# Nanobody swaps against ribosome maturation protein SBDS

The target was ribosome maturation protein SBDS: PCCSQALEVIRQLKESMEIQRAHMRLRLVLPAKEAKRLKEKLKPLLQVVESEDFDEELEMVVLVDPGCFREIDELIRCETKGRGSLEVLNLKDVEEGEEKF

The starting nanobody, numbered sequentially along its chain, was: DVQLVESGGGSVQAGGSLRLSCAASGKTDGIFLMGWFRQAPGKEREGVAAGMTDVPRTYYADSVKGRFTVSLDNAENTVYLQMNSLKPEDTALYYCAAFVDDYDYDGGFEAYYYWGQGTQVTVSS

Predicted starting complex, target first:
Amino acid sequence: PCCSQALEVIRQLKESMEIQRAHMRLRLVLPAKEAKRLKEKLKPLLQVVESEDFDEELEMVVLVDPGCFREIDELIRCETKGRGSLEVLNLKDVEEGEEKF
Amino acid sequence: DVQLVESGGGSVQAGGSLRLSCAASGKTDGIFLMGWFRQAPGKEREGVAAGMTDVPRTYYADSVKGRFTVSLDNAENTVYLQMNSLKPEDTALYYCAAFVDDYDYDGGFEAYYYWGQGTQVTVSS
């Protein structure tokens, strides 16, 4: 998955630029029928699972590398035939040298 | 690097509309997602809306669905936020963000983001 590679290669010129490394905090809502299978496919794309609540649907709040955003979106959309949803909650800055959770 | 310039903020009464714009300039060829975040005093910064640059996919916070529409003009590297049916709780400093991948970096894929300085939206009751 692209997330682990992105973390290993982050050594850009940093100073004097308003560029920042961040994780995106996403809220995922996955239909119950697809939840278990989709959660397994998502696992390697997620940096941190901050919460998980299974009521009528599986709701997850996760931190992801923005570089994996497209793959996560496509996976959810395709596997749930558009019934799953994704919301961008905010960004969490990653301090240099910070490791995965 | 990328410079982002927001415009369109202002004061409006509840129920009103505003349209925000954000133009990106500089090294814009790696931008894959542009969007809007907001922060009200004493609150955490939150995502509002975003759109991909290469496919027609958009994302919205639940609190703004049906009222706000994000759109992109790829030829101008500009993202817009049409805000309708504004509520006092929409009052915040609105930030444009652009997410850039850097495939020129050896060994892999990585992504960065840039912020603008923000534009104030104030909705009076």

Every structure and outcome here was computed, and none was measured.

## Round 1: M52->K, R57->Y, F109->Y and Y113->L

Computed binding went down with these four swaps. In the binder's CDR2 loop, M52 had rested against target F69 and R70, and R57 had formed salt bridges with target D73 and E74. In CDR3, F109 had touched target G67, while Y113 had hydrogen-bonded to target Q20 and lain against A22 and L91. The variant had no reliable modelled pose, and no single swap could be blamed. The starting design remained the incumbent.

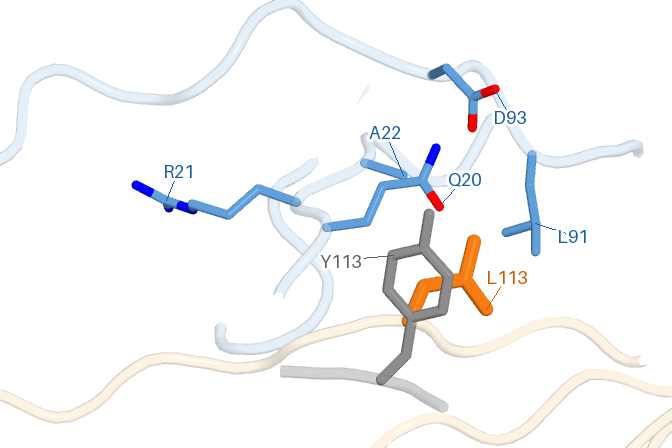
Binder Y113->L is shown near target Q20, A22 and L91, with the old side chain gray, the new one orange and target residues blue. In every panel, a dashed line is a polar contact in that particular model; the text counts only contacts that most of the models share.

## Round 2: D101->N and G108->Y

This pair of CDR3 swaps brought a predicted gain and was carried forward. Neither position had held a steady contact; afterwards N101 only grazed target G67, and Y108 still had no lasting partner. The binder shifted, bringing its E110 against target I19, while its D1 left target M17 and its Y113 lost a backbone hydrogen bond and packing with target Q20. These contacts did not readily explain the gain.

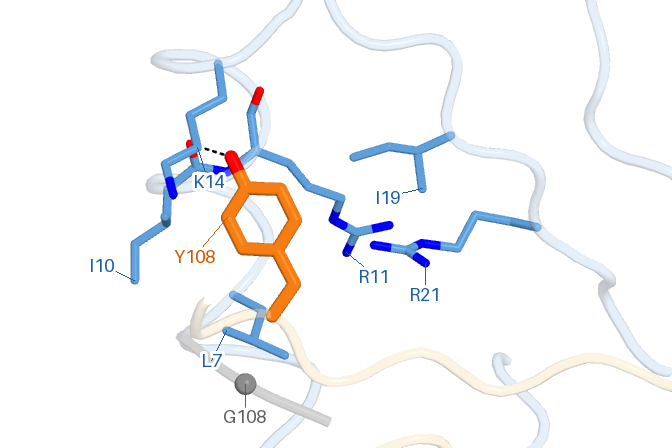
Binder G108->Y is shown with target L7, I10, K14 and I19, the old binder overlaid on the new pose.

## Round 3: D54->E

Alone, D54->E underperformed the incumbent in silico. Binder D54, in CDR2, had made a salt bridge with R70 on a target helix. Glutamate kept the charge but added a methylene group, and the variant could not be placed with confidence. The result suggested that reach mattered here as well as charge.

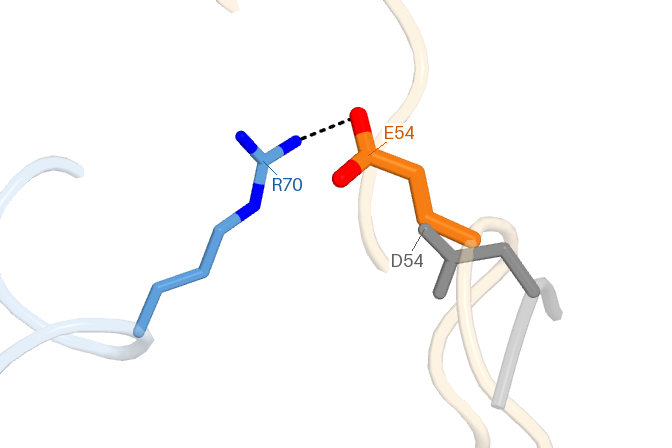
Binder D54->E is shown beside target R70.

## Round 4: Y59->R and Y108->W

A predicted loss followed these two swaps. Binder Y59, in CDR2, had lain against target F69, D73 and L86 and hydrogen-bonded to D73, whereas binder Y108 had no steady contact. No dependable pose emerged. Losing a ring suited to that partly oily, partly polar patch was a plausible cause, though the swaps were not separated.

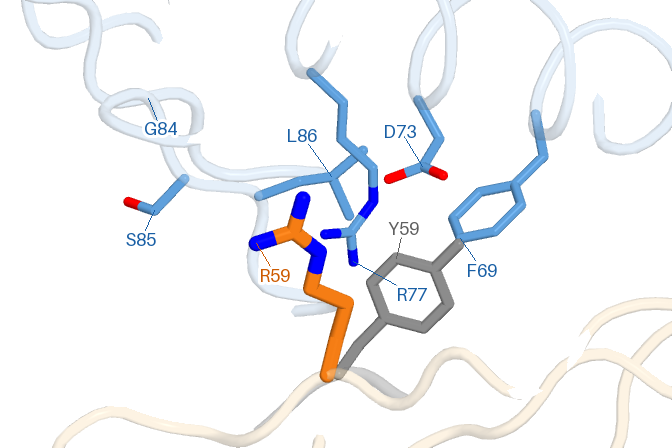
Binder Y59->R is shown on the earlier design's pose, near target F69, D73 and L86.

## Round 5: F32->R, R57->L, Y59->H and Y108->F

Together, these swaps sent computed binding sharply down. Binder F32, in CDR1, had leaned on target P66, a nonpolar partner probably ill suited to arginine. Leucine could not reproduce the salt bridges of binder R57, and histidine offered target F69 and L86 a smaller ring than Y59 had. Binder Y108 had no steady contact to lose. The new pose was too uncertain to apportion the damage.

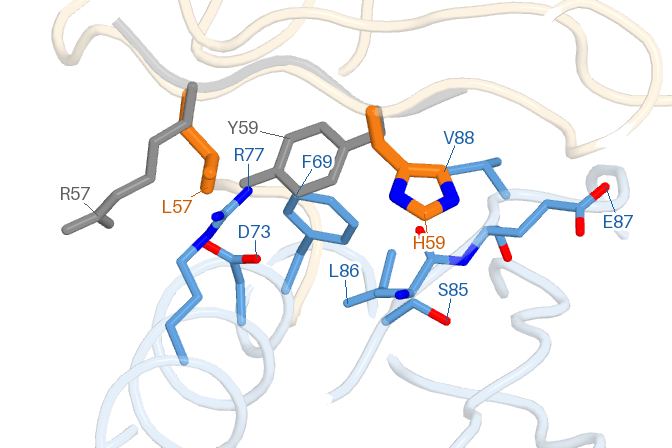
Binder Y59->H and R57->L are shown on the earlier design's pose, with target F69, D73, R77 and L86.

## Round 6: M52->K and V55->E

These CDR2 swaps underperformed badly in silico and left the pose unresolved. Binder V55 had made no lasting contact, but M52 had sat against target F69 and R70. Lysine there may have pressed a positive charge against the target's arginine, although a cost from the new glutamate could not be excluded.

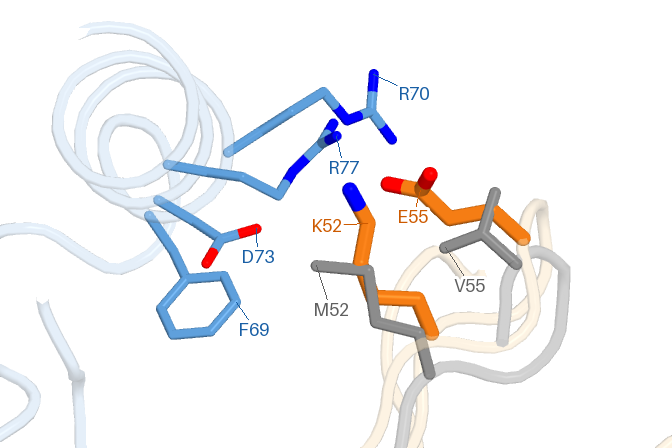
Binder M52->K and V55->E are shown with target F69, R70, D73 and R77.

## Round 7: Y113->V

The single swap Y113->V produced a large predicted gain and gave a new incumbent. The CDR3 tyrosine had rested on target A22 and L91. Valine kept the L91 contact and, as the pose shifted, recovered the backbone hydrogen bond with target Q20.

Binder Y112 and Y114 now met target R21 and I19 respectively, binder E110 left I19, and framework residue W115 gained a backbone hydrogen bond with target E18. Valine, small and inclined to an extended backbone, may have let this whole segment settle along the target loop.

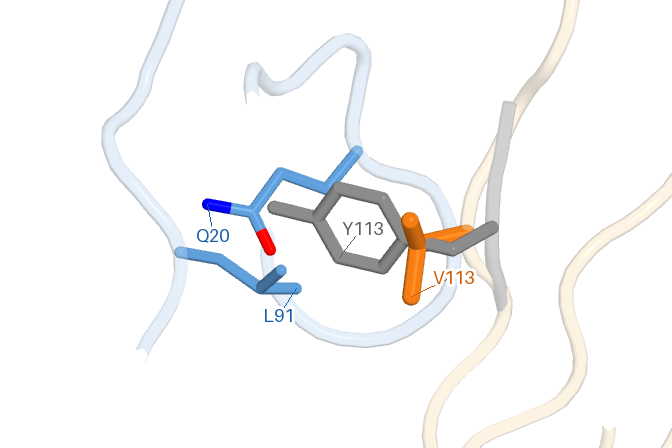
Binder Y113->V is shown with target Q20 and L91, the old binder overlaid on the new pose.

## Round 8: L33->Y, R57->I, Y59->M and Y112->H

Computed binding fell steeply with this set. Binder L33, in CDR1, had shared target F69 with Y59, and binder Y112 had lain against target R21. The swaps added bulk at position 33 and removed both the charge of R57 and the hydroxyl of Y59, each of which had engaged target D73. Any of these could have contributed, and no trustworthy pose was available to distinguish them.

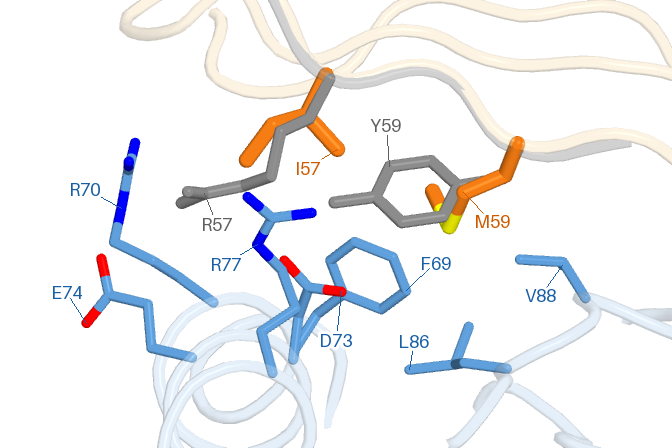
Binder Y59->M and R57->I are shown on the earlier design's pose, near target F69, D73, E74 and L86.

## Round 9: D54->S, F99->N, A111->G and Y112->D

This combination incurred a large predicted loss. It removed the charge that had paired binder D54 with target R70. It also stripped nonpolar surface from CDR3, where F99 had touched target M24, P66 and L91, A111 had touched P66, and Y112 had touched R21. Poorer packing and the missing salt bridge were reasonable suspects, but the variant's placement was uncertain.

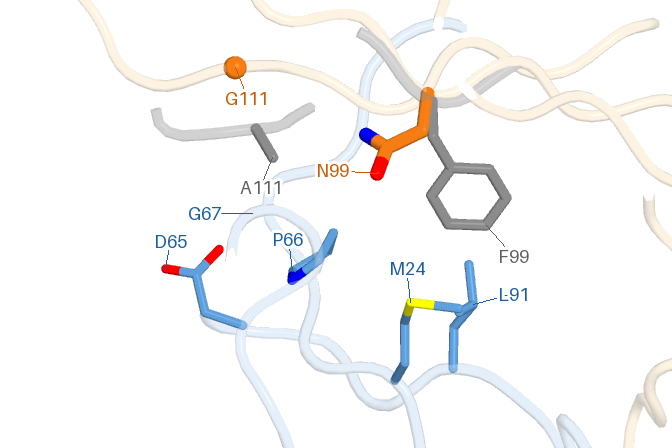
Binder F99->N and A111->G are shown on the earlier design's pose, with target M24, P66 and L91.

## Round 10: F32->Y, M52->S, Y105->D and E110->Y

With these swaps the design greatly underperformed in silico. Binder E110, in CDR3, had formed a salt bridge with target R21, despite lying near the like-charged target D65. Binder F32 and M52 had contacted target P66 and R70 respectively, while Y105 had no steady partner. No clear pose was found; losing the salt bridge or shortening residue 52 may have been costly.

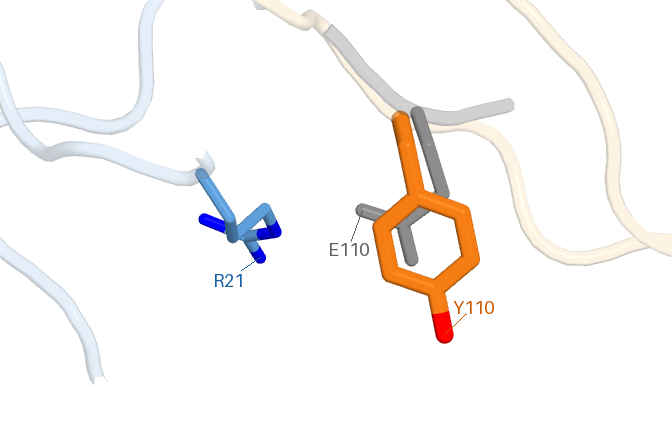
Binder E110->Y is shown on the earlier design's pose, beside target R21.

## Round 11: R57->Y

R57->Y by itself drove computed binding far down. The binder's arginine had bridged to target D73 and E74 and lain along R77, close to the positive charges of both R70 and R77. With tyrosine, the binder found no convincing position. Pairing with the helix's acidic residues apparently outweighed the nearby repulsion, and a neutral ring could not stand in for it.

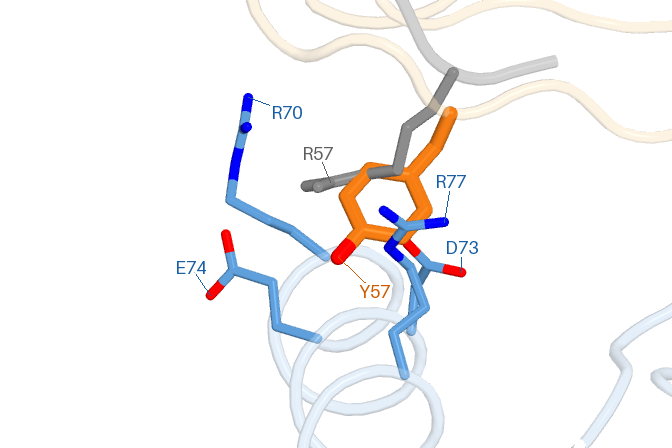
Binder R57->Y is shown on the earlier design's pose, with target R70, D73, E74 and R77.

## Round 12: Y108->G and V113->Y

Restoring these two starting residues caused a large predicted loss. Binder position 108 had no steady contact in either form. Y113 kept the backbone bond to target Q20 and even added hydrogen bonds to Q20 and D93 and packing against Q20 and A22. Binder W115, however, lost its backbone bond and packing with target E18 and its hydrogen bond to Q20. Read alongside round 7, this suggested that tyrosine made its contacts at its neighbour's expense, although the glycine may also have mattered.

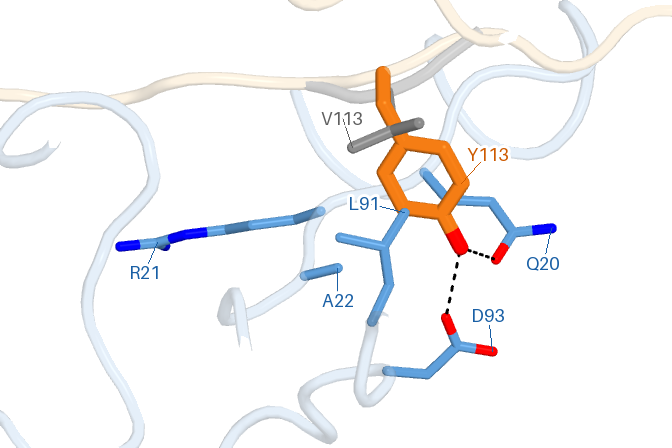
Binder V113->Y is shown with target Q20, A22, L91 and D93, the old binder overlaid on the new pose.

## Round 13: Y114->R

Computed binding went down with Y114->R. This CDR3 tyrosine had rested on target I19, whereas arginine merely brushed Q20. Also lost were the salt bridge from binder R57 to target E74, the contact of binder Y112 with target R21, and the backbone bond from binder W115 to target E18. A ring against the hydrophobic isoleucine probably helped steady the surrounding segment.

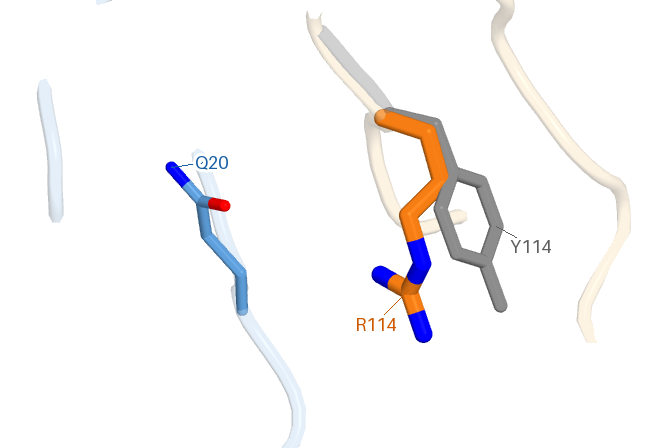
Binder Y114->R is shown near target Q20, the old binder overlaid on the new pose.

## Round 14: G30->S, M52->L, N101->Q and A111->S

These four swaps outperformed the incumbent in silico, and all were kept. Binder S111 preserved alanine's contact with target P66 and added hydrogen bonds to target D65 and the backbone of G67. Binder L52 reached target F69 as well as R70, where the incumbent's methionine had met only R70. The longer Q101 settled against target G67, which asparagine had only grazed.

Position 30, in CDR1, still made no steady contact, and binder W115 lost its packing against target E18. The new hydrogen bonds and closer fit offered a likely explanation, but no swap could be credited individually.

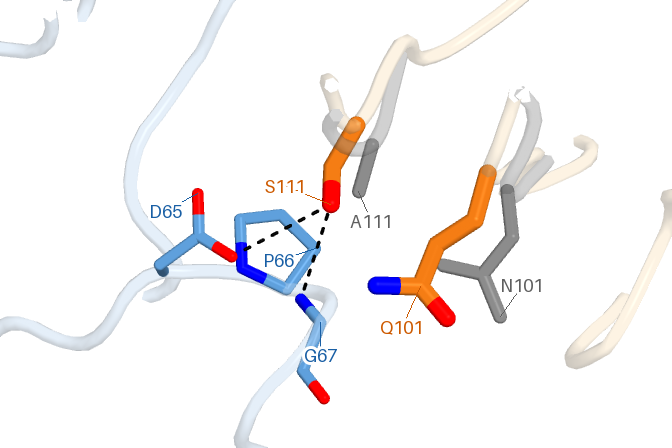
Binder A111->S and N101->Q are shown with target D65, P66 and G67, the old binder overlaid on the new pose.

## Round 15: F32->Y, L52->S, Y108->G and S111->A

A large predicted loss came with this set. Alanine at binder position 111 lacked the hydroxyl suited to target D65 and G67, and serine at 52 offered little surface to target F69 and R70. Binder F32, which had touched target P66, acquired a hydroxyl, and Y108, without a steady contact, lost its side chain. With no reliable pose, the share of each remained unknown.

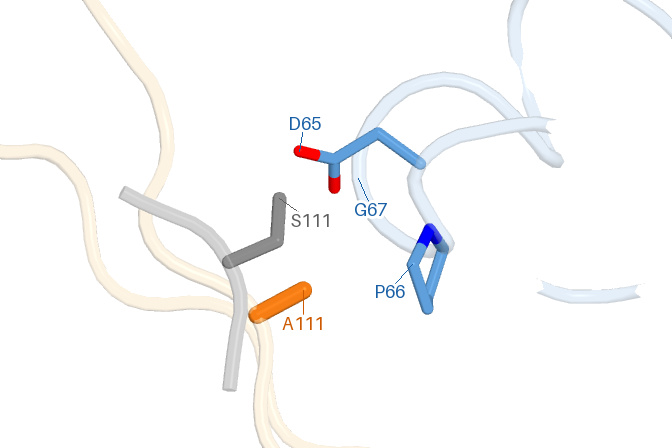
Binder S111->A is shown with target D65, P66 and G67.

## Round 16: Y105->K

Y105->K left computed binding essentially unchanged, and the incumbent stayed. Neither residue at this CDR3 position held a steady contact, which probably explained the tolerance. New packing between binder framework residue D62 and target E87 brought no evident benefit.

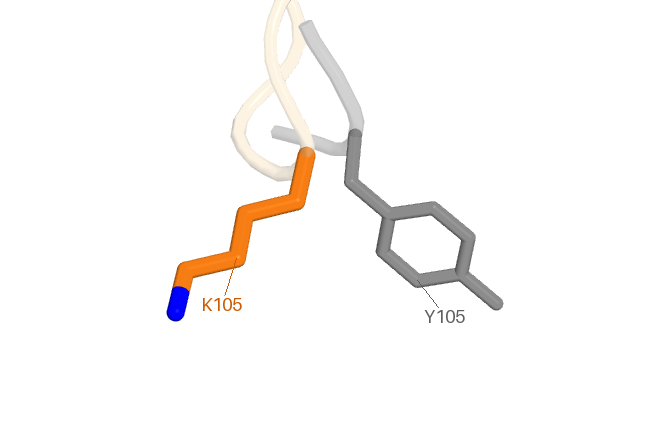
Binder Y105->K is shown with the old binder overlaid on the new pose and no target residue near enough to draw.

## Round 17: D54->G and D104->Q

Computed binding dropped sharply after these two swaps. Glycine at binder position 54 gave up the salt bridge to target R70 and made no steady contact in its place. Position 104, in CDR3, had none before or after. The missing bridge was the likelier cause, in keeping with this position's sensitivity in round 3.

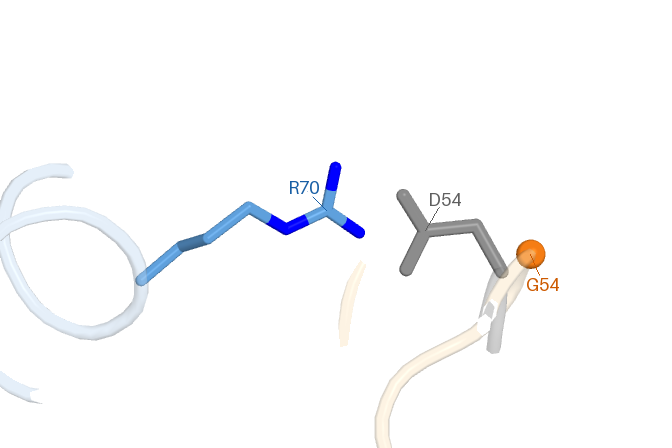
Binder D54->G is shown beside target R70.

## The resulting design

The incumbent from round 14 was the best overall and far outperformed the starting nanobody in silico. It carried G30->S, M52->L, D101->Q, G108->Y, A111->S and Y113->V, and its interface was predicted with confidence.

Its sequence was: DVQLVESGGGSVQAGGSLRLSCAASGKTDSIFLMGWFRQAPGKEREGVAAGLTDVPRTYYADSVKGRFTVSLDNAENTVYLQMNSLKPEDTALYYCAAFVQDYDYDGYFESYVYWGQGTQVTVSS

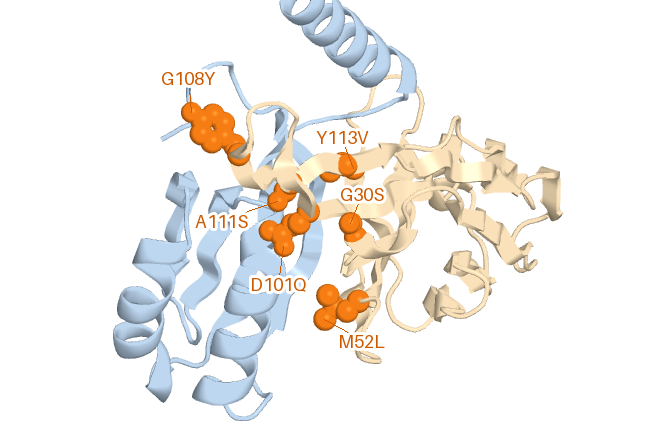
The final complex is shown with the target pale blue, the binder pale orange and the side chains that differ from the start as orange spheres.

## What the predictions favored against SBDS

Along the target helix bearing F69, R70 and D73, the predictions favored matched charges beside nonpolar packing. Aspartate at binder position 54 faced target R70 and arginine at 57 faced target D73, and single swaps supported both. Binder L33, L52 and Y59 covered target F69, though these positions were changed only in combinations.

Around target P66, the favored design placed phenylalanines at binder positions 32 and 99, a small hydrogen-bonding serine at 111, and glutamine at 101 against target G67. Along the target loop from E18 to R21, it used compact valine at 113, the clearest single improvement, with tyrosines at 112 and 114, glutamate at 110 and a backbone bond from W115. In the framework, binder F37 and G47 met the target strand from V88 to L91, and binder D62 paired with target R27; none of these was varied.

The predictions argued against lengthening or removing the acid at binder position 54, neutralizing 57, restoring bulky tyrosine at 113 or putting arginine at 114. Less directly, they disfavored lysine or serine at 52 and the replacement of F32 or Y59. They favored side chains that fitted their own patch while leaving neighbouring backbone hydrogen bonds intact.